# Antibody Fv variants against a Marinomonas YqcC family protein

The target is a YqcC family protein from Marinomonas.

Target sequence: METYHKLADLLLELETVLRKMDLWEMEVPTKEDLLSQEPFCIDTLSFLQWLKFILLPNFKMMIEQSVPLPTQCNISPMAEEYFTGETWKHRQVNSIIQSIKDIDELLSSTDNV

Starting Fv, numbered sequentially along each chain: VH: QVQLVQSGAEVKKPGSSVKVSCKASGGTFFLYSVSWVRQAPGQGLEWMGWIISFYGIENYAQKFQGRVIITADESSNTAYMELNSLKSEDTAVYYCAKDRRNNFLSQIQGSDDYEDIWGQGTMVTVSS VL: DIVLTQTPLSLPVSLGDQASISCRSSQSLVNSFGNNYLHWYLQKPGQSPKLLIYKGSNRFSGVPDRFSGSGSGTDFTLKISRVEAEDLGVYFCSQISLRLPVTFGAGTKLELK

Predicted structure:
Amino acid sequence: METYHKLADLLLELETVLRKMDLWEMEVPTKEDLLSQEPFCIDTLSFLQWLKFILLPNFKMMIEQSVPLPTQCNISPMAEEYFTGETWKHRQVNSIIQSIKDIDELLSSTDNV
Amino acid sequence: QVQLVQSGAEVKKPGSSVKVSCKASGGTFFLYSVSWVRQAPGQGLEWMGWIISFYGIENYAQKFQGRVIITADESSNTAYMELNSLKSEDTAVYYCAKDRRNNFLSQIQGSDDYEDIWGQGTMVTVSS
Amino acid sequence: DIVLTQTPLSLPVSLGDQASISCRSSQSLVNSFGNNYLHWYLQKPGQSPKLLIYKGSNRFSGVPDRFSGSGSGTDFTLKISRVEAEDLGVYFCSQISLRLPVTFGAGTKLELK
Repeated sequence: METYHKLADLLLELETVLRKMDLWEMEVPTKEDLLSQEPFCIDTLSFLQWLKFILLPNFKMMIEQSVPLPTQCNISPMAEEYFTGETWKHRQVNSIIQSIKDIDELLSSTDNV
Repeated sequence: QVQLVQSGAEVKKPGSSVKVSCKASGGTFFLYSVSWVRQAPGQGLEWMGWIISFYGIENYAQKFQGRVIITADESSNTAYMELNSLKSEDTAVYYCAKDRRNNFLSQIQGSDDYEDIWGQGTMVTVSS
Repeated sequence: DIVLTQTPLSLPVSLGDQASISCRSSQSLVNSFGNNYLHWYLQKPGQSPKLLIYKGSNRFSGVPDRFSGSGSGTDFTLKISRVEAEDLGVYFCSQISLRLPVTFGAGTKLELK
């Protein structure tokens, strides 16, 4: 119960940071793009698209339906790789990465109850 | 854990339609995709299509495009496959199964956590 | 569509024999990350198919270690080191690849001599 509330707060924080940085509005993926079998849909989606159209909806639904949460979560290395490059010089990038690290830590450090 | 329970056998006339249900228990459709696969008597397996209702995604094998409609009802945890304009060669056992595409949990866990979940099959017989 | 060709179509054995089943794909099933999208199923009479091997060589949970899968790209092999009565049935290879429909081999019937 408490883990679900903490996760909901972290998902809201992630969405809030993305909206504040004008990164929430993006090209809607095609149906085919969402069919990827590669990690993080790396062949068809940007990491931002994966966050908005895969990560957030899946976790929100898991919370709403009280589905057991994963006890291993390792998203932050992909976030670091995506945001370390070229065009991501702004300070708000660190806020996105930290929000994702907090999710990883929450889920990997607690037993699902 | 998750079980898929399908509707009972049906006998149909050529030109009619059949709608087979597949109810999930012990889990939820939002974390899984559902495929439909059929097997004519004494023959191999034939993939018909799949759905992820959460994303509004359905995809059909070209052979069935225009004749098959795959849908899902979140409130009842039930998927459906409707096959129209039935012919005698549509006589088969119809299975629903968890499709391995788009496995969110594997992506975030960094694991090869595979599940193998099939319904018990629904015999559909098409005869005059 | 990707065509999977299984050989042999019928494999008569005695209990305790080693069995080997081949699956050849019309297109490569390995992606740039080294994953082979080829799986093996066993279907016993009156039952739905059951997964044995996924991604070319990984045994599914609960599958005995006498089952092994090998191969990469277009050529794949399923081996049973010592056939037991519970292993009798029809073996299918199956592929899932990017943006193509799921396809199955025609099956190999493992039966007693």

All structures and effects described here are computed, and none has been confirmed by experiment.

## Isoleucine in place of VH Phe104

VH Phe104, in CDR-H3, lies against target Trp50, Ile54, Leu55, Asn58, Phe59 and Met62. With isoleucine here, predicted binding is about the same, and the starting design is retained. Of those partners, isoleucine keeps Ile54, Leu55 and Asn58, which suggests that partial coverage of this largely hydrophobic patch can suffice.

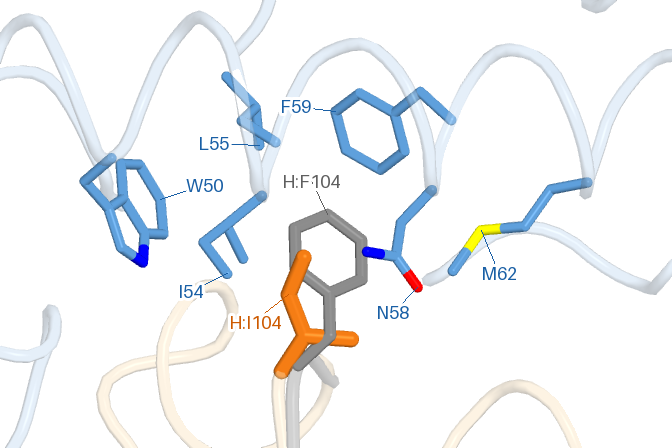
Isoleucine (orange) in place of VH Phe104 (gray), with target residues including Trp50, Ile54 and Phe59 in blue. Here and below, any dashes link polar atoms that lie close in one sampled model; the description keeps to bonds found in a majority of the models.

## Arginine in place of VH Asn103

VH Asn103, in CDR-H3, has no stable contact with the target. Arginine makes predicted binding stronger, and this variant becomes the best design so far. The new side chain rests against target Gln37, probably because its length spans a gap that asparagine cannot.

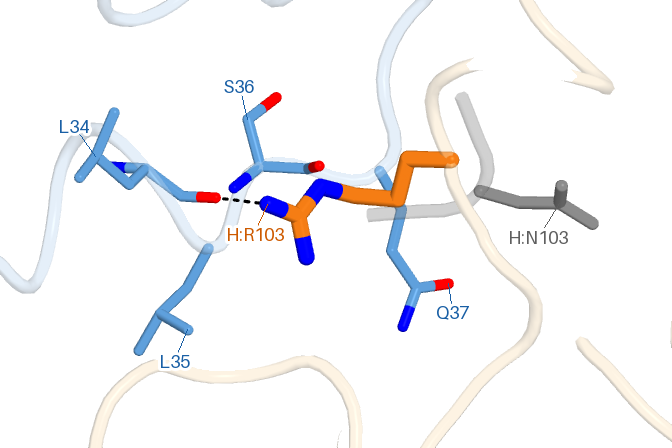
Arginine in place of VH Asn103, with target Leu34, Leu35, Ser36 and Gln37.

## Leucine in place of VH Phe30

In CDR-H1, VH Phe30 touches target Met61, Gln65 and Val67. Leucine leaves predicted binding essentially unchanged and is not kept. It reaches only Met61, so the ring's other contacts appear to add little.

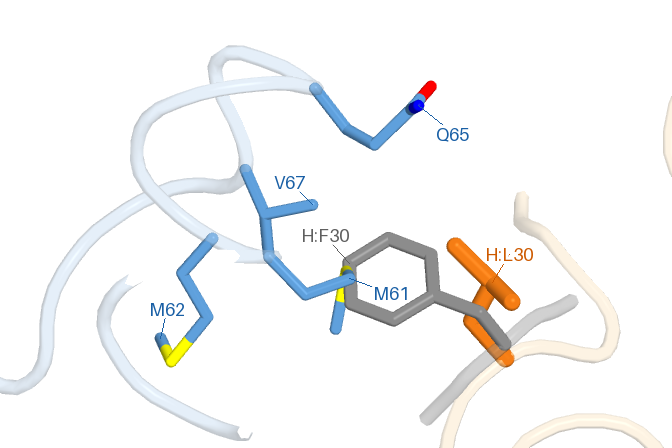
Leucine in place of VH Phe30, with target Met61, Gln65 and Val67.

## Lysine in place of VH Arg103

This change exchanges the arginine beside target Gln37 for another long, positive side chain. Predicted binding is similar, and arginine stays. Lysine also meets Gln37, suggesting that reach or charge matters more than arginine's guanidinium group.

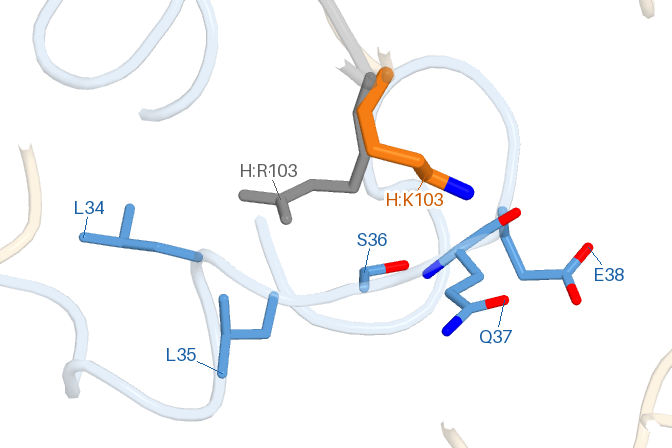
Lysine in place of VH Arg103, with target Leu34 through Glu38.

## Leucine in place of VH Phe104

In the best design so far, VH Phe104 contacts target Trp50, Ile54, Leu55, Asn58 and Phe59. The leucine variant has weaker predicted binding and is set aside. Leucine keeps every partner but Ile54, which VH Tyr55 also loses. Since the equally sized isoleucine held Ile54 and was tolerated, side-chain shape may explain the difference.

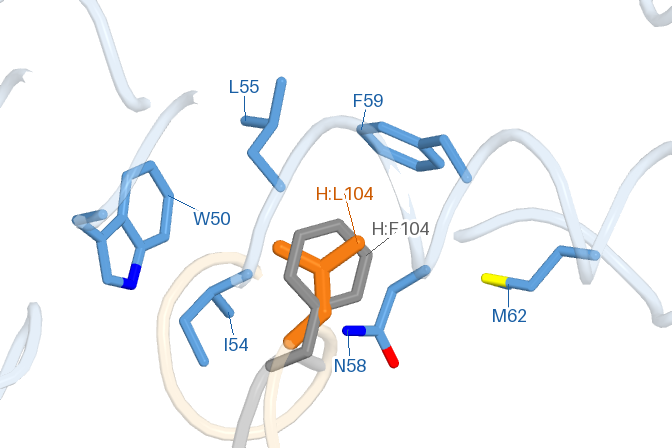
Leucine in place of VH Phe104, with target Trp50, Ile54, Leu55 and Phe59.

## Aspartate in place of VL Asn35

VL Asn35, in CDR-L1, makes no persistent target contact. Predicted binding holds level with aspartate, so asparagine remains. Aspartate also finds no partner. Elsewhere, VH Leu31 meets target Asn58 and VL Ser32 gains a backbone hydrogen bond to target Glu38, without evident benefit.

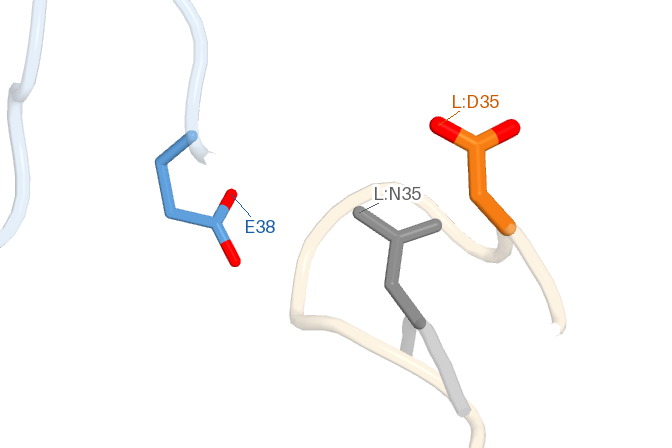
Aspartate in place of VL Asn35, with target Glu38.

## Methionine in place of VH Gln109

VH Gln109, in CDR-H3, sits against target Pro70. Methionine makes little difference to predicted binding and is not adopted. It touches both Pro70 and Gln72 of the target, so this position seems to accept polar and nonpolar side chains of similar length.

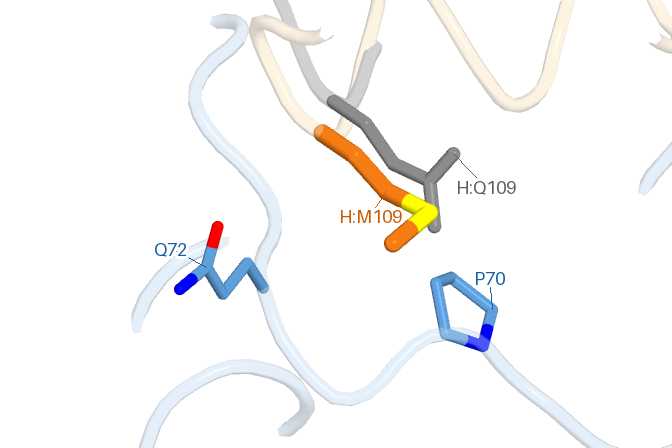
Methionine in place of VH Gln109, with target Pro70 and Gln72.

## Glycine in place of VH Phe104 and phenylalanine in place of VH Tyr114

Both changes fall in CDR-H3, where Phe104 covers the patch around target Trp50 and Tyr114 has no lasting target contact. Together they weaken predicted binding, and neither is kept.

The Fv shifts on the target. The backbone of VH Gly104 hydrogen-bonds to target Trp50 and the backbone of target Phe40, while VH Phe114 stays unengaged. VH Leu105 moves from target Met62 and Pro70 to Ile54 and Asn58, and VH Ile108 loses its backbone hydrogen bond with target Asn74. Losing the ring and loosening the loop is the likely cause, although neither change is tested alone.

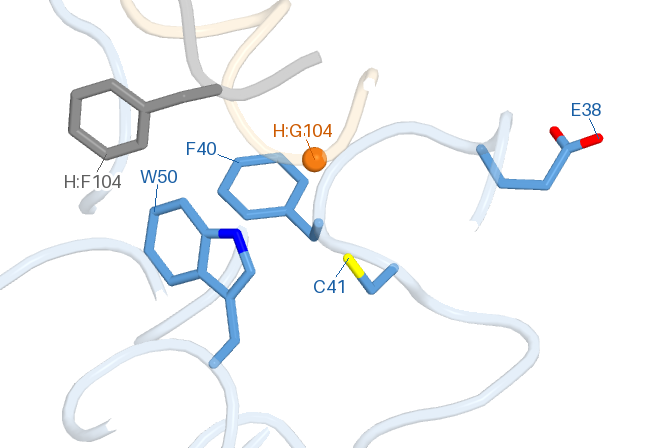
Glycine in place of VH Phe104, with the earlier binder overlaid on the new pose and target Glu38, Phe40, Cys41 and Trp50.

## Leucine in place of VL Ser97

VL Ser97, in CDR-L3, touches target Gln37. With leucine, predicted binding is comparable, and the best design so far stands. Leucine has no stable target partner, but neighboring VL Ile96 gains a backbone hydrogen bond to Gln37, which may offset the loss.

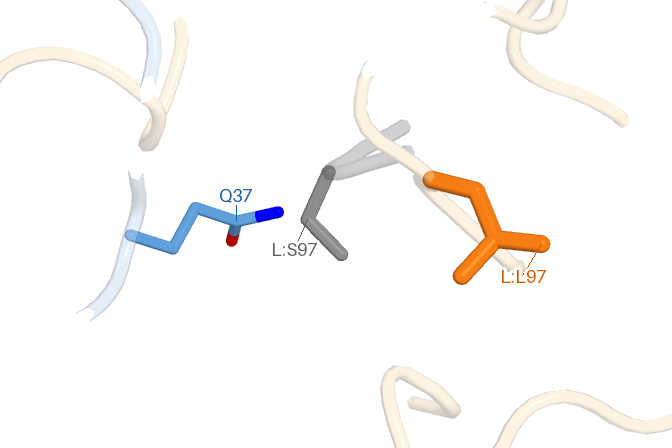
Leucine in place of VL Ser97, with target Gln37.

## Leucine in place of VH Phe54

VH Phe54, in CDR-H2, lies on a helical surface formed by target Pro57, Asn58 and Met61. Predicted binding is stronger with leucine, and the change is carried forward. The partners are the same, so contacts do not explain the gain. A smaller, more flexible hydrophobic group may simply fit this surface more easily.

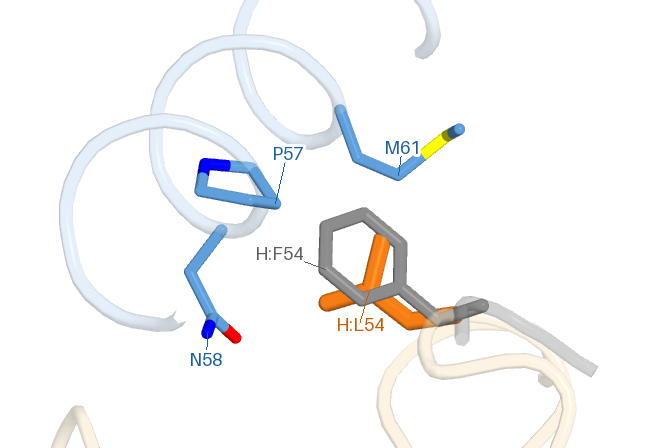
Leucine in place of VH Phe54, with target Pro57, Asn58 and Met61.

## Aspartate in place of VL Asn31

VL Asn31, in CDR-L1, contacts target Glu38. Aspartate brings no clear change in predicted binding and is not retained. The contact disappears, plausibly through repulsion between the two acids. In possible compensation, VL Leu98 meets target Gln37, while VH Gln107 moves its hydrogen bond from the backbone of target Phe40 to that of Glu38.

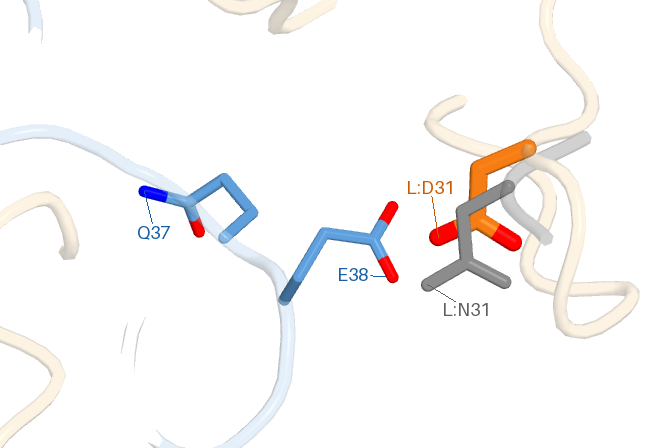
Aspartate in place of VL Asn31, with target Gln37 and Glu38.

## Isoleucine in place of VH Leu31 and leucine in place of VL Ser97

VH Leu31, in CDR-H1, rests on target Met61 and Met62, while VL Ser97 now only grazes target Gln37. The pair gives stronger predicted binding, and both changes enter the best design so far.

VH Ile31 merely brushes target Asn58 and VL Leu97 has no stable partner, so the contacts leave the gain unexplained. The VL change alone was neutral in an earlier design, which hints at a role for VH Ile31, but the effect may require the combination.

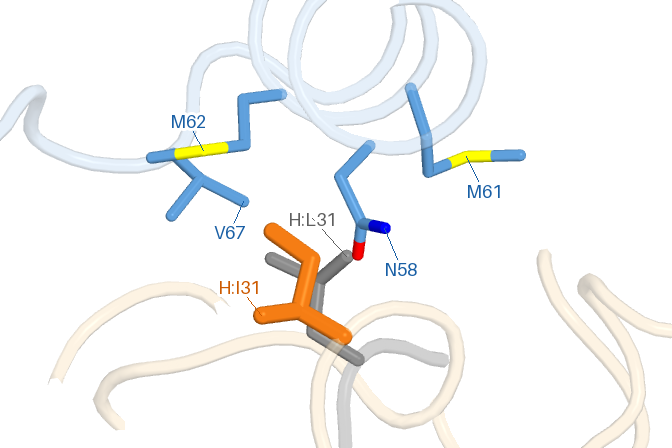
Isoleucine in place of VH Leu31, with target Asn58, Met61, Met62 and Val67.

## Serine in place of VH Phe30 and threonine in place of VL Ile96

VH Phe30 touches target Met61, and VL Ile96, in CDR-L3, forms a backbone hydrogen bond to target Gln37. Predicted binding is weaker for this variant, which is dropped. Serine still meets Met61, but threonine makes only glancing contact with Gln37. Either the lost hydrogen bond or the reduced hydrophobic surface against Met61 could be responsible.

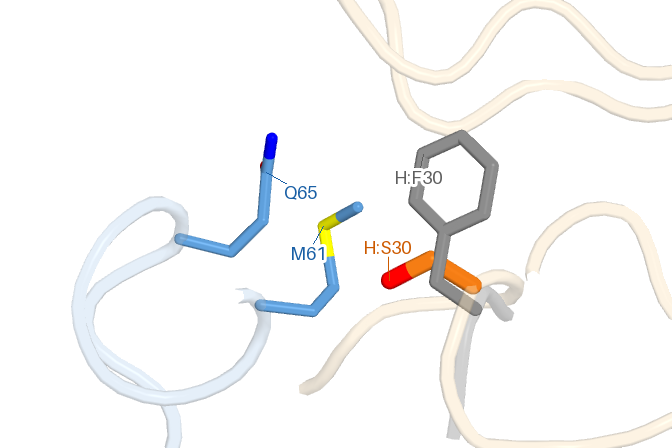
Serine in place of VH Phe30, with target Met61 and Gln65.

## Phenylalanine in place of VH Leu105

VH Leu105, in CDR-H3, sits against target Met62 and Pro70. Phenylalanine weakens predicted binding, so leucine stays. The ring keeps both partners and adds target Leu69. No lost contact accounts for the result, though the bulkier ring may fit awkwardly.

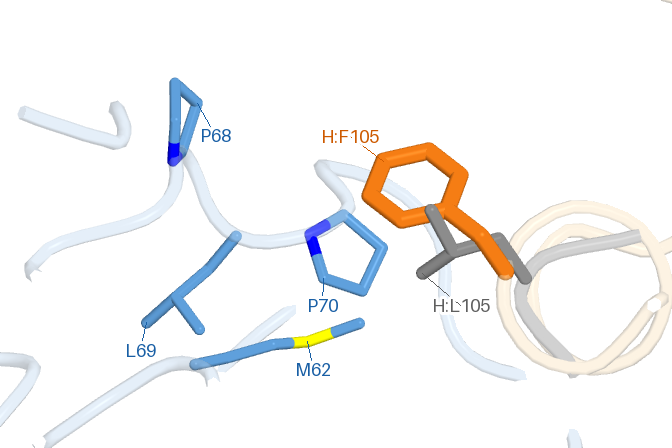
Phenylalanine in place of VH Leu105, with target Met62, Leu69 and Pro70.

## The combined changes and what the target favors

The best design overall carries VH Ile31, Leu54 and Arg103 with VL Leu97. Its predicted binding is far stronger than that of the starting Fv, and its interface is modelled with confidence.

Final sequence: VH: QVQLVQSGAEVKKPGSSVKVSCKASGGTFFIYSVSWVRQAPGQGLEWMGWIISLYGIENYAQKFQGRVIITADESSNTAYMELNSLKSEDTAVYYCAKDRRNRFLSQIQGSDDYEDIWGQGTMVTVSS VL: DIVLTQTPLSLPVSLGDQASISCRSSQSLVNSFGNNYLHWYLQKPGQSPKLLIYKGSNRFSGVPDRFSGSGSGTDFTLKISRVEAEDLGVYFCSQILLRLPVTFGAGTKLELK

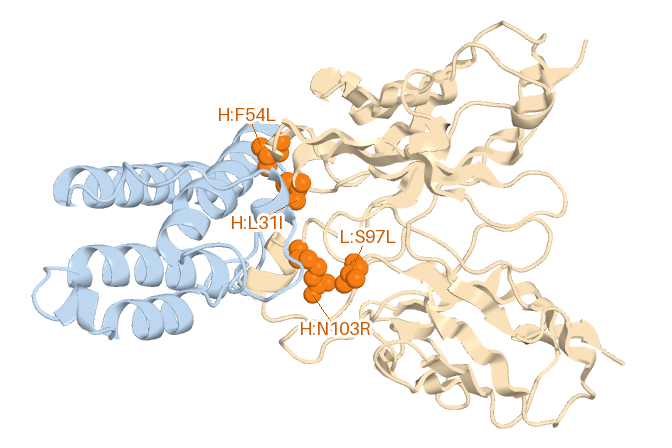
The final complex, with the target pale blue, the binder pale orange and the changed side chains as orange spheres.

The predictions favor a hydrophobic CDR-H3 core, with VH Phe104, Leu105 and Ile108 covering target Trp50, Leu55, Phe59, Met62 and Pro70. Near target Met61, they prefer leucine to phenylalanine at VH 54 and accept either at VH 30. A long, positive side chain suits VH 103, although its contact with target Gln37 does not persist in the final model. VH Ile31 and VL Leu97 are supported as a pair.

Hydrogen bonds complete the modelled interface. VH Tyr55 and Gln107 bond to target Asn58 and Trp50 respectively, and the polar side chains of VL Asn31, Asn35 and Tyr37 converge on target Glu38. Backbone bonds link VH Ile108 to target Asn74 and VL Ile96 to target Gln37.

The predictions disfavor leucine at VH 104, phenylalanine at VH 105, VH Gly104 paired with VH Phe114, and VH Ser30 paired with VL Thr96. Overall, they appear to reward hydrophobic side chains of matching shape more than added bulk or extra contacts.